# Reading a nanobody interface on thiamine monophosphate synthase

The surface this nanobody covers on Staphylococcus thiamine monophosphate synthase is made mostly of loops, with a few residues from strands and helices. It mixes nonpolar side chains with polar and charged ones.

Target sequence: MIIAVTPYELLTDQHIQRLNMIEPQIDGVLLRTPMTQLSLIEWLHALLQDEFPKSKVIIHTDITLAKRMGIQRLHFKEGDKQAFHLKETHPSYSVSMSVHHVESIIKAREHQLDFGLFGHVFPSASKQGKPPRTNAEVCAALSEQFPLIAIGGIDQHTVTQVNPKFIGMACIRSAFNIPIQVFDEMVQKWKMNKER

Starting nanobody (VHH): QWQLVESGGGLVQAGGSLRLSCTASGFISDFAQVGWYRQTAGNEREWVAFILSLDITRYADSVKGRFTISRDNAKNTVYLQMNSLKPEDTAVYYCAANRPFIGVLSAETMDYWGQGTPVTVSS

Here is the predicted structure of the unmutated complex.
Amino acid sequence: MIIAVTPYELLTDQHIQRLNMIEPQIDGVLLRTPMTQLSLIEWLHALLQDEFPKSKVIIHTDITLAKRMGIQRLHFKEGDKQAFHLKETHPSYSVSMSVHHVESIIKAREHQLDFGLFGHVFPSASKQGKPPRTNAEVCAALSEQFPLIAIGGIDQHTVTQVNPKFIGMACIRSAFNIPIQVFDEMVQKWKMNKER
Amino acid sequence: QWQLVESGGGLVQAGGSLRLSCTASGFISDFAQVGWYRQTAGNEREWVAFILSLDITRYADSVKGRFTISRDNAKNTVYLQMNSLKPEDTAVYYCAANRPFIGVLSAETMDYWGQGTPVTVSS
Repeated sequence: MIIAVTPYELLTDQHIQRLNMIEPQIDGVLLRTPMTQLSLIEWLHALLQDEFPKSKVIIHTDITLAKRMGIQRLHFKEGDKQAFHLKETHPSYSVSMSVHHVESIIKAREHQLDFGLFGHVFPSASKQGKPPRTNAEVCAALSEQFPLIAIGGIDQHTVTQVNPKFIGMACIRSAFNIPIQVFDEMVQKWKMNKER
Repeated sequence: QWQLVESGGGLVQAGGSLRLSCTASGFISDFAQVGWYRQTAGNEREWVAFILSLDITRYADSVKGRFTISRDNAKNTVYLQMNSLKPEDTAVYYCAANRPFIGVLSAETMDYWGQGTPVTVSS
């Protein structure tokens, strides 16, 4: 699984153009943005009118927005109990959570969430000065019998180093801020590593 | 090409066991997500169990501790071992799969389906 995460900024027509270019290579886009609900609804209408698949859209936290748009994939920050309640009442929804500790992974598994985003796994410009997860932390997380997607510092150089027990990868800068040919190279390296 | 075939269904008394098999026409290892669903007359398909490419397993609460999902890539088969069967386990059991893991357990998200195998548990 490959998830593009939007940079934390106002989403524009340039983001729509980029998403349409990478759409065949990704399994979802996580809309992490400071936009108001009304502005995000307008931007989403434009994205979907351009034939971007609704099934690839993941809403961050806003259950009301997701229901209004007919979107059934949601992501929550670590510890947000709305995730647990949503999965209980709407088991047909894809519900994921950011997870940073084994305790949070265990709780997400106990509430039958669909997967967790675990990071950051490599040095990242967005997390400068913060050390990545140690190999011991990664191994402990992956031993919890819960689907995890790696995030943080994944690019065309680091993608081959992602632990093969991750079911997927997510990226921000590599999805939106690099030449498309470099993104395509990273995706091919990811697919080759998963096929081994 | 992407056909799934279930087998192993039948009639069993309560407390008995059955083993269901799901075989793919392609490689079962190409699916990141393979699962079992069941359906009673007039109801929607409900999720029972699934297995990921990394042998991560998940079970519905109604079958936890009684059912076990496993994969044998050499035999190109996913199994559902059903123990301590109850009359409420009576259903048509379906194998379903996706190549990418998309994280949703609902029947609506599964791209590939078998024909189903009926299981009847008599009281």

Residues are numbered sequentially along each chain, not by an antibody scheme. Every structure and outcome here is a computed view of the interface, not a laboratory measurement. Each variant is made from, and ranked against, the best design so far, called the reference.

## 1. p.Thr109Ala

What happens when Thr109, in the binder's CDR3, shrinks to alanine? The prediction is essentially unchanged, and the starting design stays the reference.

Neither residue keeps a consistent contact with the target, so the threonine hydroxyl and methyl groups appear to add little to the interface.

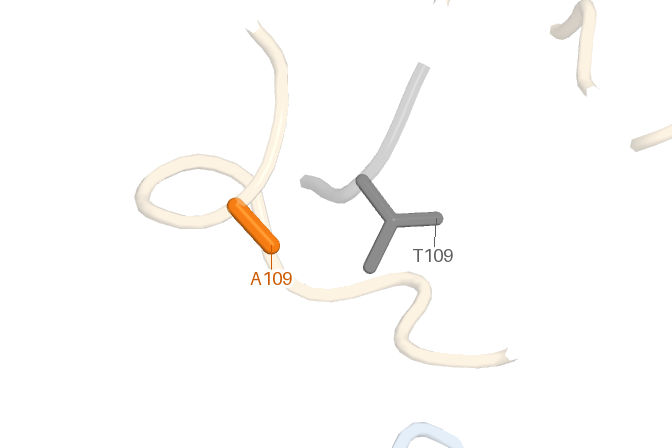
Close-up of p.Thr109Ala, with the old side chain gray and the new one orange; target residues, otherwise blue, are too distant to be drawn. Each close-up shows one of several predicted models, with close polar atoms joined by dashes; only those that persist from model to model count as bonds in the text.

## 2. p.Leu54Tyr

How does tyrosine fare in place of the binder's Leu54, in CDR2? The swap is predicted to stabilize the complex, and this variant becomes the reference.

Leucine rests against target Lys165. Tyrosine lies against target Gln145, Phe146 and Pro147 and hydrogen-bonds to the Lys165 backbone. A broad ring with a polar tip can do both jobs, which may outweigh binder Ile56 losing touch with Phe146.

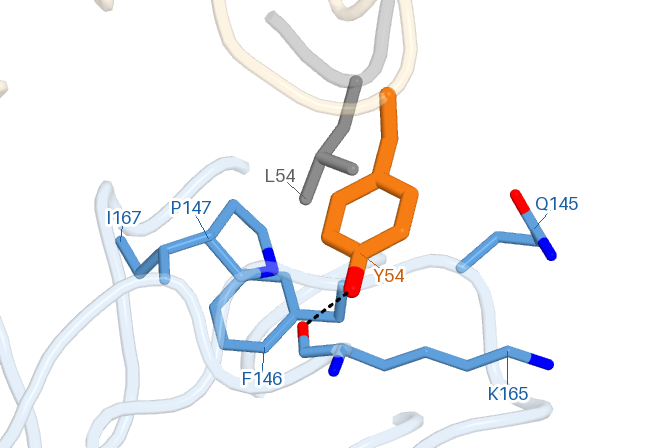
The p.Leu54Tyr swap beside target Gln145, Phe146, Pro147 and Lys165, with the old binder laid onto the new pose.

## 3. p.Leu105Phe

What does phenylalanine do in place of Leu105, in the binder's CDR3? It brings a predicted loss, so leucine stays.

Leu105 sits against target Ser92, and their backbones share a hydrogen bond. The phenylalanine variant cannot be placed reliably on the target, leaving its contacts unknown. One possibility is that the rigid ring fits poorly where the two main chains meet.

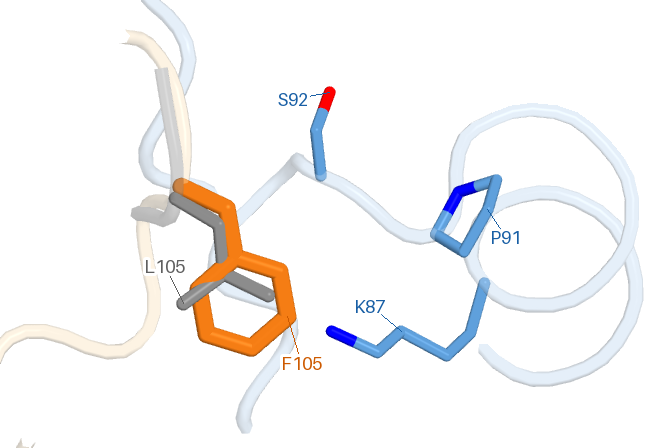
The p.Leu105Phe swap with target Lys87, Pro91 and Ser92.

## 4. p.Tyr54Arg

What if the binder's Tyr54 becomes arginine? This is predicted to destabilize the complex greatly, and the reference keeps tyrosine.

Tyrosine covers the target loop from Gln145 to Pro147 and bonds to the Lys165 backbone, whereas arginine yields no dependable binding arrangement. A flexible, charged side chain may be a poor partner for a patch containing phenylalanine and proline.

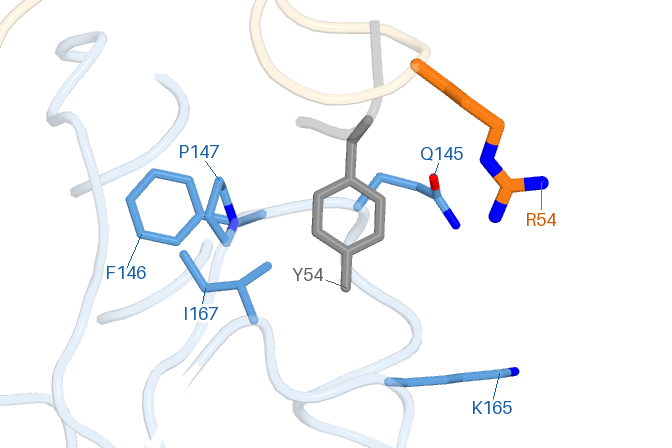
The p.Tyr54Arg variant laid onto the reference pose, near target Gln145, Phe146, Pro147 and Lys165.

## 5. p.Arg58Thr

How does the complex respond to threonine in place of the binder's CDR2 Arg58? The predicted loss is large, and the swap is dropped.

Arg58 leans on target Gln112 and hydrogen-bonds to the backbones of Gln112 and Leu113, despite the nearby positive charge of target Lys87. Threonine is probably too short to reach those groups, though the variant's placement is too uncertain to show this.

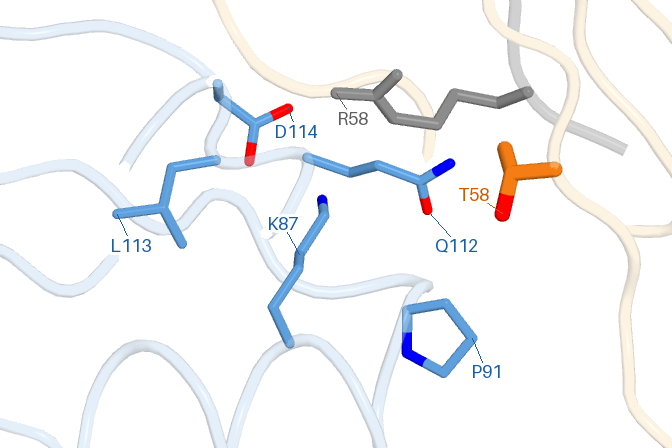
The p.Arg58Thr swap with target Lys87, Gln112, Leu113 and Asp114.

## 6. p.Leu105Asn

What follows when the binder's Leu105 becomes asparagine? The swap is predicted to destabilize the complex strongly, so the reference stands.

No trustworthy pose emerges to compare with leucine's packing and backbone bond at target Ser92. Asparagine is similar in size but polar. Together with the phenylalanine result, this suggests that both leucine's shape and its nonpolar character matter.

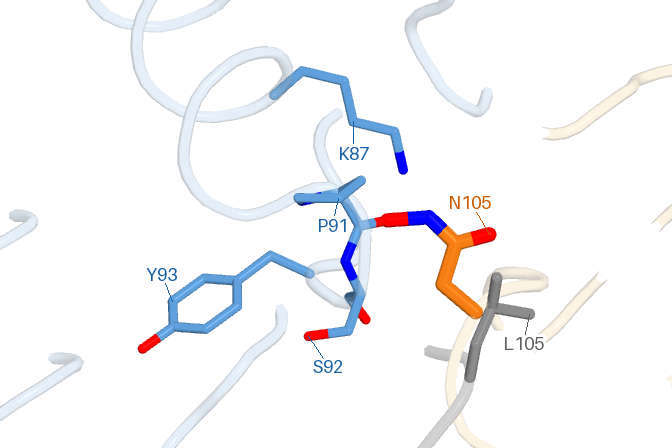
The p.Leu105Asn swap with target Lys87, Pro91, Ser92 and Tyr93.

## 7. p.Pro100Arg

What is the effect of exchanging Pro100, in the binder's CDR3, for arginine? A predicted loss results, and proline is retained.

Proline nestles against target Asp27. Arginine only grazes it and forms no salt bridge despite the opposite charges. Binder Ile56 regains contact with target Phe146, but that apparently fails to replace proline's packing, or perhaps its stiffening of the loop.

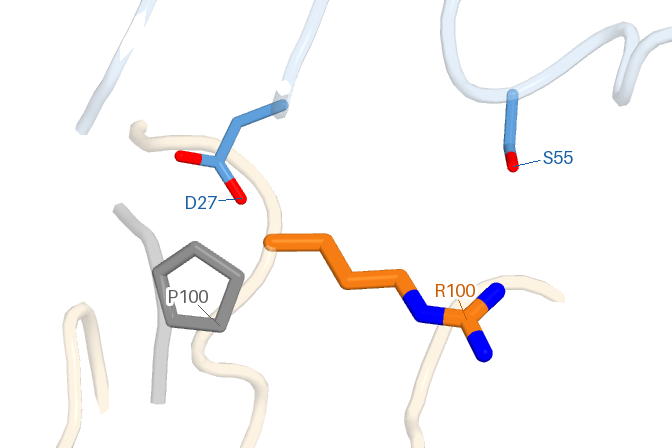
The p.Pro100Arg swap with target Asp27 and Ser55.

## 8. p.Thr109Tyr

What happens when the binder's Thr109 becomes tyrosine? The predicted gain is large, and this variant is the new reference.

Where threonine has no lasting contact, tyrosine lies against target Ser55, Gln72 and Arg73 and hydrogen-bonds to the Gln72 backbone. Hydrogen bonds also appear from binder Ser106 to target Ser92 and from binder Glu108 to target Gln72. The ring seems to span a gap that neither threonine nor alanine can, and may steady its neighbours.

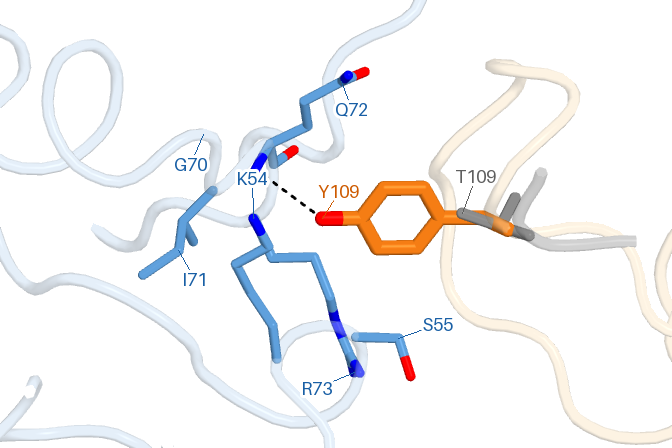
The p.Thr109Tyr swap with target Ser55, Gln72 and Arg73.

## 9. p.Ile102Val and p.Tyr109Thr

What if the binder's CDR3 takes valine for Ile102 and threonine for Tyr109 together? The pair is predicted to destabilize the complex greatly, and neither swap is kept.

Valine preserves the backbone hydrogen bond to target Ser94 but loses isoleucine's contact with target Arg73. Threonine gives up the tyrosine contacts, and the hydrogen bonds from binder Ser106 and Glu108 vanish, although binder Arg58 gains a salt bridge to target Asp114. Given variant 8, removing tyrosine probably explains much of the loss; valine's share is unknown.

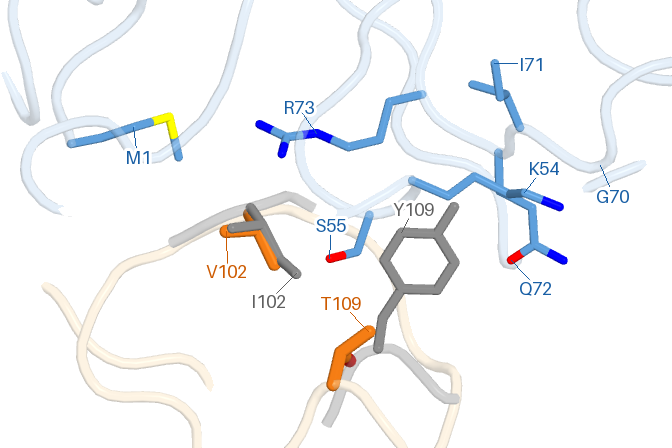
The p.Ile102Val and p.Tyr109Thr swaps with target Met1, Ser55, Gln72 and Arg73.

## 10. p.Arg58Lys

How does lysine compare with the binder's Arg58? It gives a predicted loss, so arginine remains.

Lysine stays near the like charge of target Lys87 while losing the packing and backbone hydrogen bond at target Gln112. Arginine's value therefore seems to lie in those contacts more than in positive charge alone.

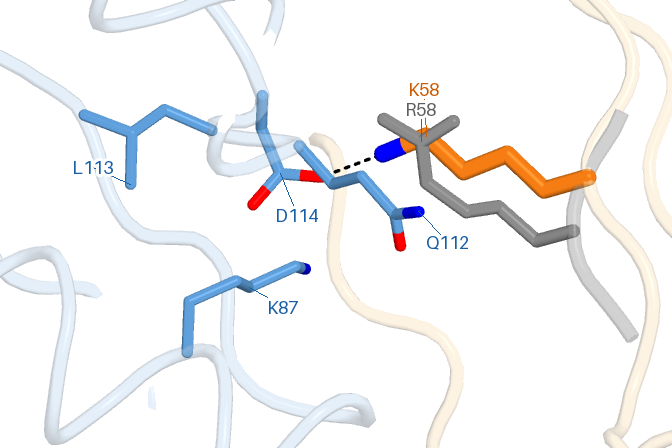
The p.Arg58Lys swap with target Lys87, Gln112, Leu113 and Asp114.

## 11. p.Arg58Tyr

And what of tyrosine in place of the binder's Arg58? It is predicted to destabilize the complex severely, leaving the reference as it is.

The swap removes a positive charge near target Lys87, but the binder no longer settles into a credible position. A stiff ring may be unable to reproduce arginine's approach to the backbone of target Gln112.

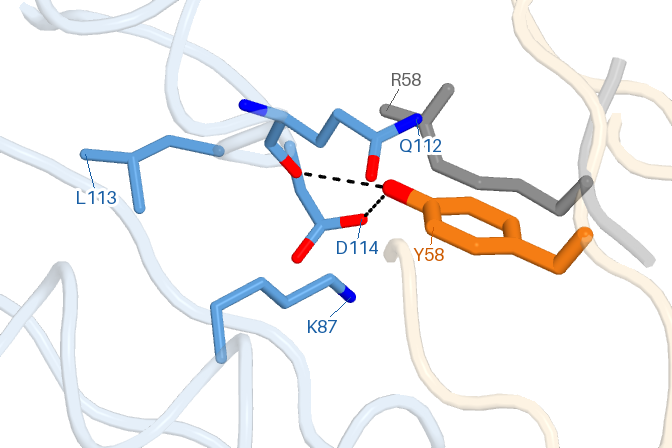
The p.Arg58Tyr swap with target Lys87, Gln112, Leu113 and Asp114.

## 12. p.Tyr54Leu and p.Ile102Leu

What comes of replacing both Tyr54 and Ile102 in the binder with leucine? Together they give a predicted gain, and both pass into the new reference.

Leu54 lacks tyrosine's bond to target Lys165 but now covers target Gln145, Phe146 and Pro147, unlike in the starting design. Leu102 keeps the backbone bond to target Ser94 and meets target Phe115 instead of Arg73, while binder Ser106 loses its bond to target Ser92. The nonpolar pairing with Phe115 may help, but neither swap can be credited alone.

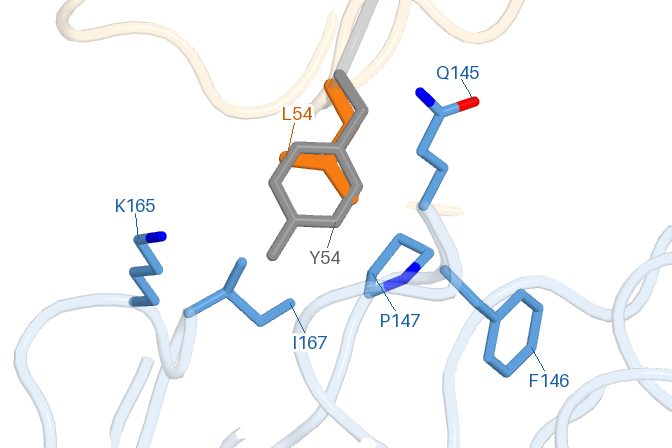
The p.Tyr54Leu swap with target Gln145, Phe146, Pro147 and Lys165.

## 13. p.Ser53Val

What does valine do in place of Ser53, in the binder's CDR2? It is predicted to stabilize the complex and is carried forward in the reference.

Serine only brushes target Pro147 and Ile167, whereas valine packs against both. Trading a small polar side chain for a branched hydrocarbon plausibly fills the space beside these nonpolar residues better.

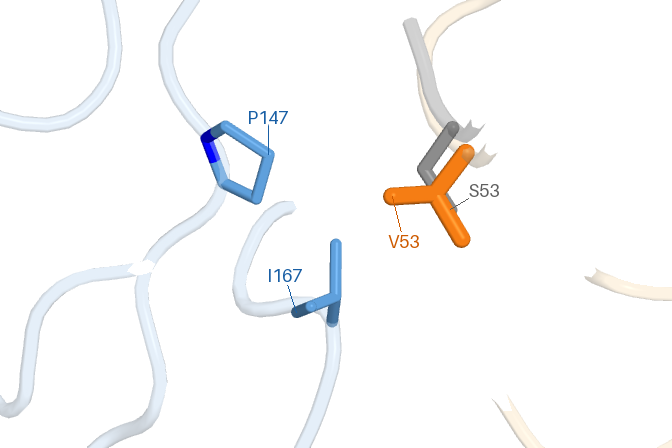
The p.Ser53Val swap with target Pro147 and Ile167.

## 14. p.Gly103Gln

What if Gly103, in the binder's CDR3, becomes glutamine? A large predicted loss follows, and glycine stays.

Glycine skims target Lys87, Ser92, Tyr93, Ser94 and Asp114. Glutamine presses on Asp114, but binder Phe101 loses its own contact there, and binder Pro100 parts from target Asp27. The loop may need glycine's small size or backbone freedom to seat the neighbouring residues.

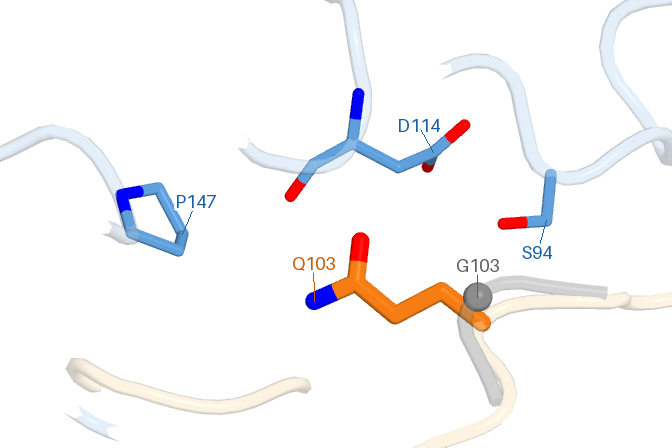
The p.Gly103Gln swap with target Ser94, Asp114 and Pro147.

## 15. p.Arg58Lys

How does lysine compare with the binder's Arg58 in the current reference? The prediction is about level, and the reference keeps arginine.

Still close to target Lys87, lysine loses the packing on target Gln112 and the bond to target Leu113, but this time holds the Gln112 backbone hydrogen bond. That may explain the contrast with variant 10: the same swap can fare differently as its surroundings change.

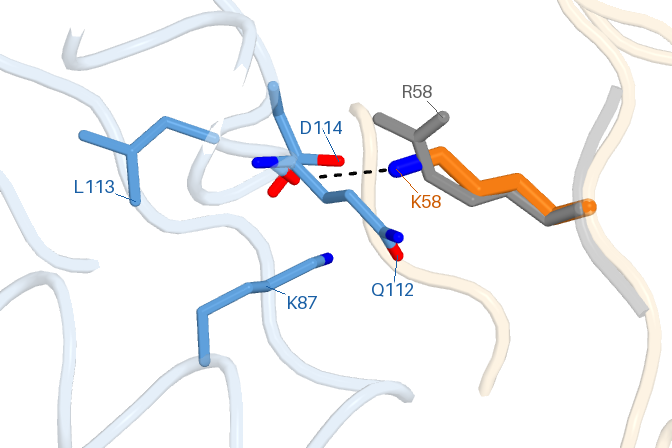
The p.Arg58Lys swap beside target Lys87, Gln112, Leu113 and Asp114.

## What this target wants from a binder

Variant 13 ranks best overall, with a confidently modelled interface and a large predicted gain over the start. It carries p.Ser53Val, p.Ile102Leu and p.Thr109Tyr, with position 54 back at leucine.

Final sequence: QWQLVESGGGLVQAGGSLRLSCTASGFISDFAQVGWYRQTAGNEREWVAFILVLDITRYADSVKGRFTISRDNAKNTVYLQMNSLKPEDTAVYYCAANRPFLGVLSAEYMDYWGQGTPVTVSS

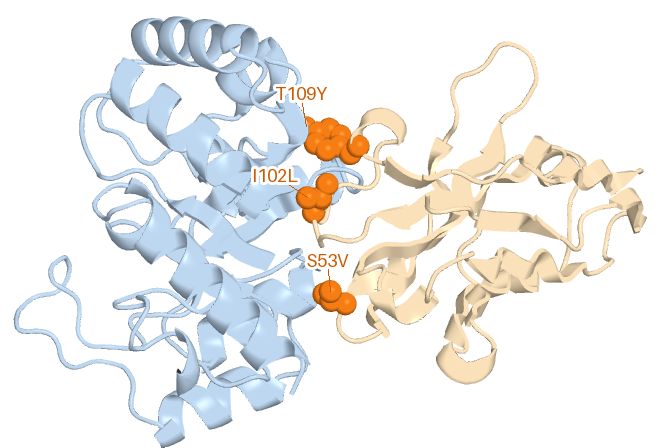
The whole final complex, with the target pale blue, the binder pale orange and the side chains that differ from the start as orange spheres.

In the binder's CDR2, the predictions favor valine at 53 against target Pro147 and Ile167, and leucine or tyrosine at 54 over the target's Gln145 to Pro147 loop. At 58 they favor a long hydrogen-bond donor that reaches the target Gln112 backbone, with arginine more dependable than lysine.

In CDR3, they favor proline at 100 against target Asp27, glycine at 103, leucine at 105 against target Ser92, and especially tyrosine at 109 against target Ser55, Gln72 and Arg73. Binder Leu102 keeps its backbone bond to target Ser94, though its Phe115 contact is absent from the final model. Binder Phe101 and Val104 add packing but are never varied.

The predictions argue against arginine at 54 or 100, threonine or tyrosine at 58, glutamine at 103, phenylalanine or asparagine at 105, and a side chain at 109 too short to reach the target.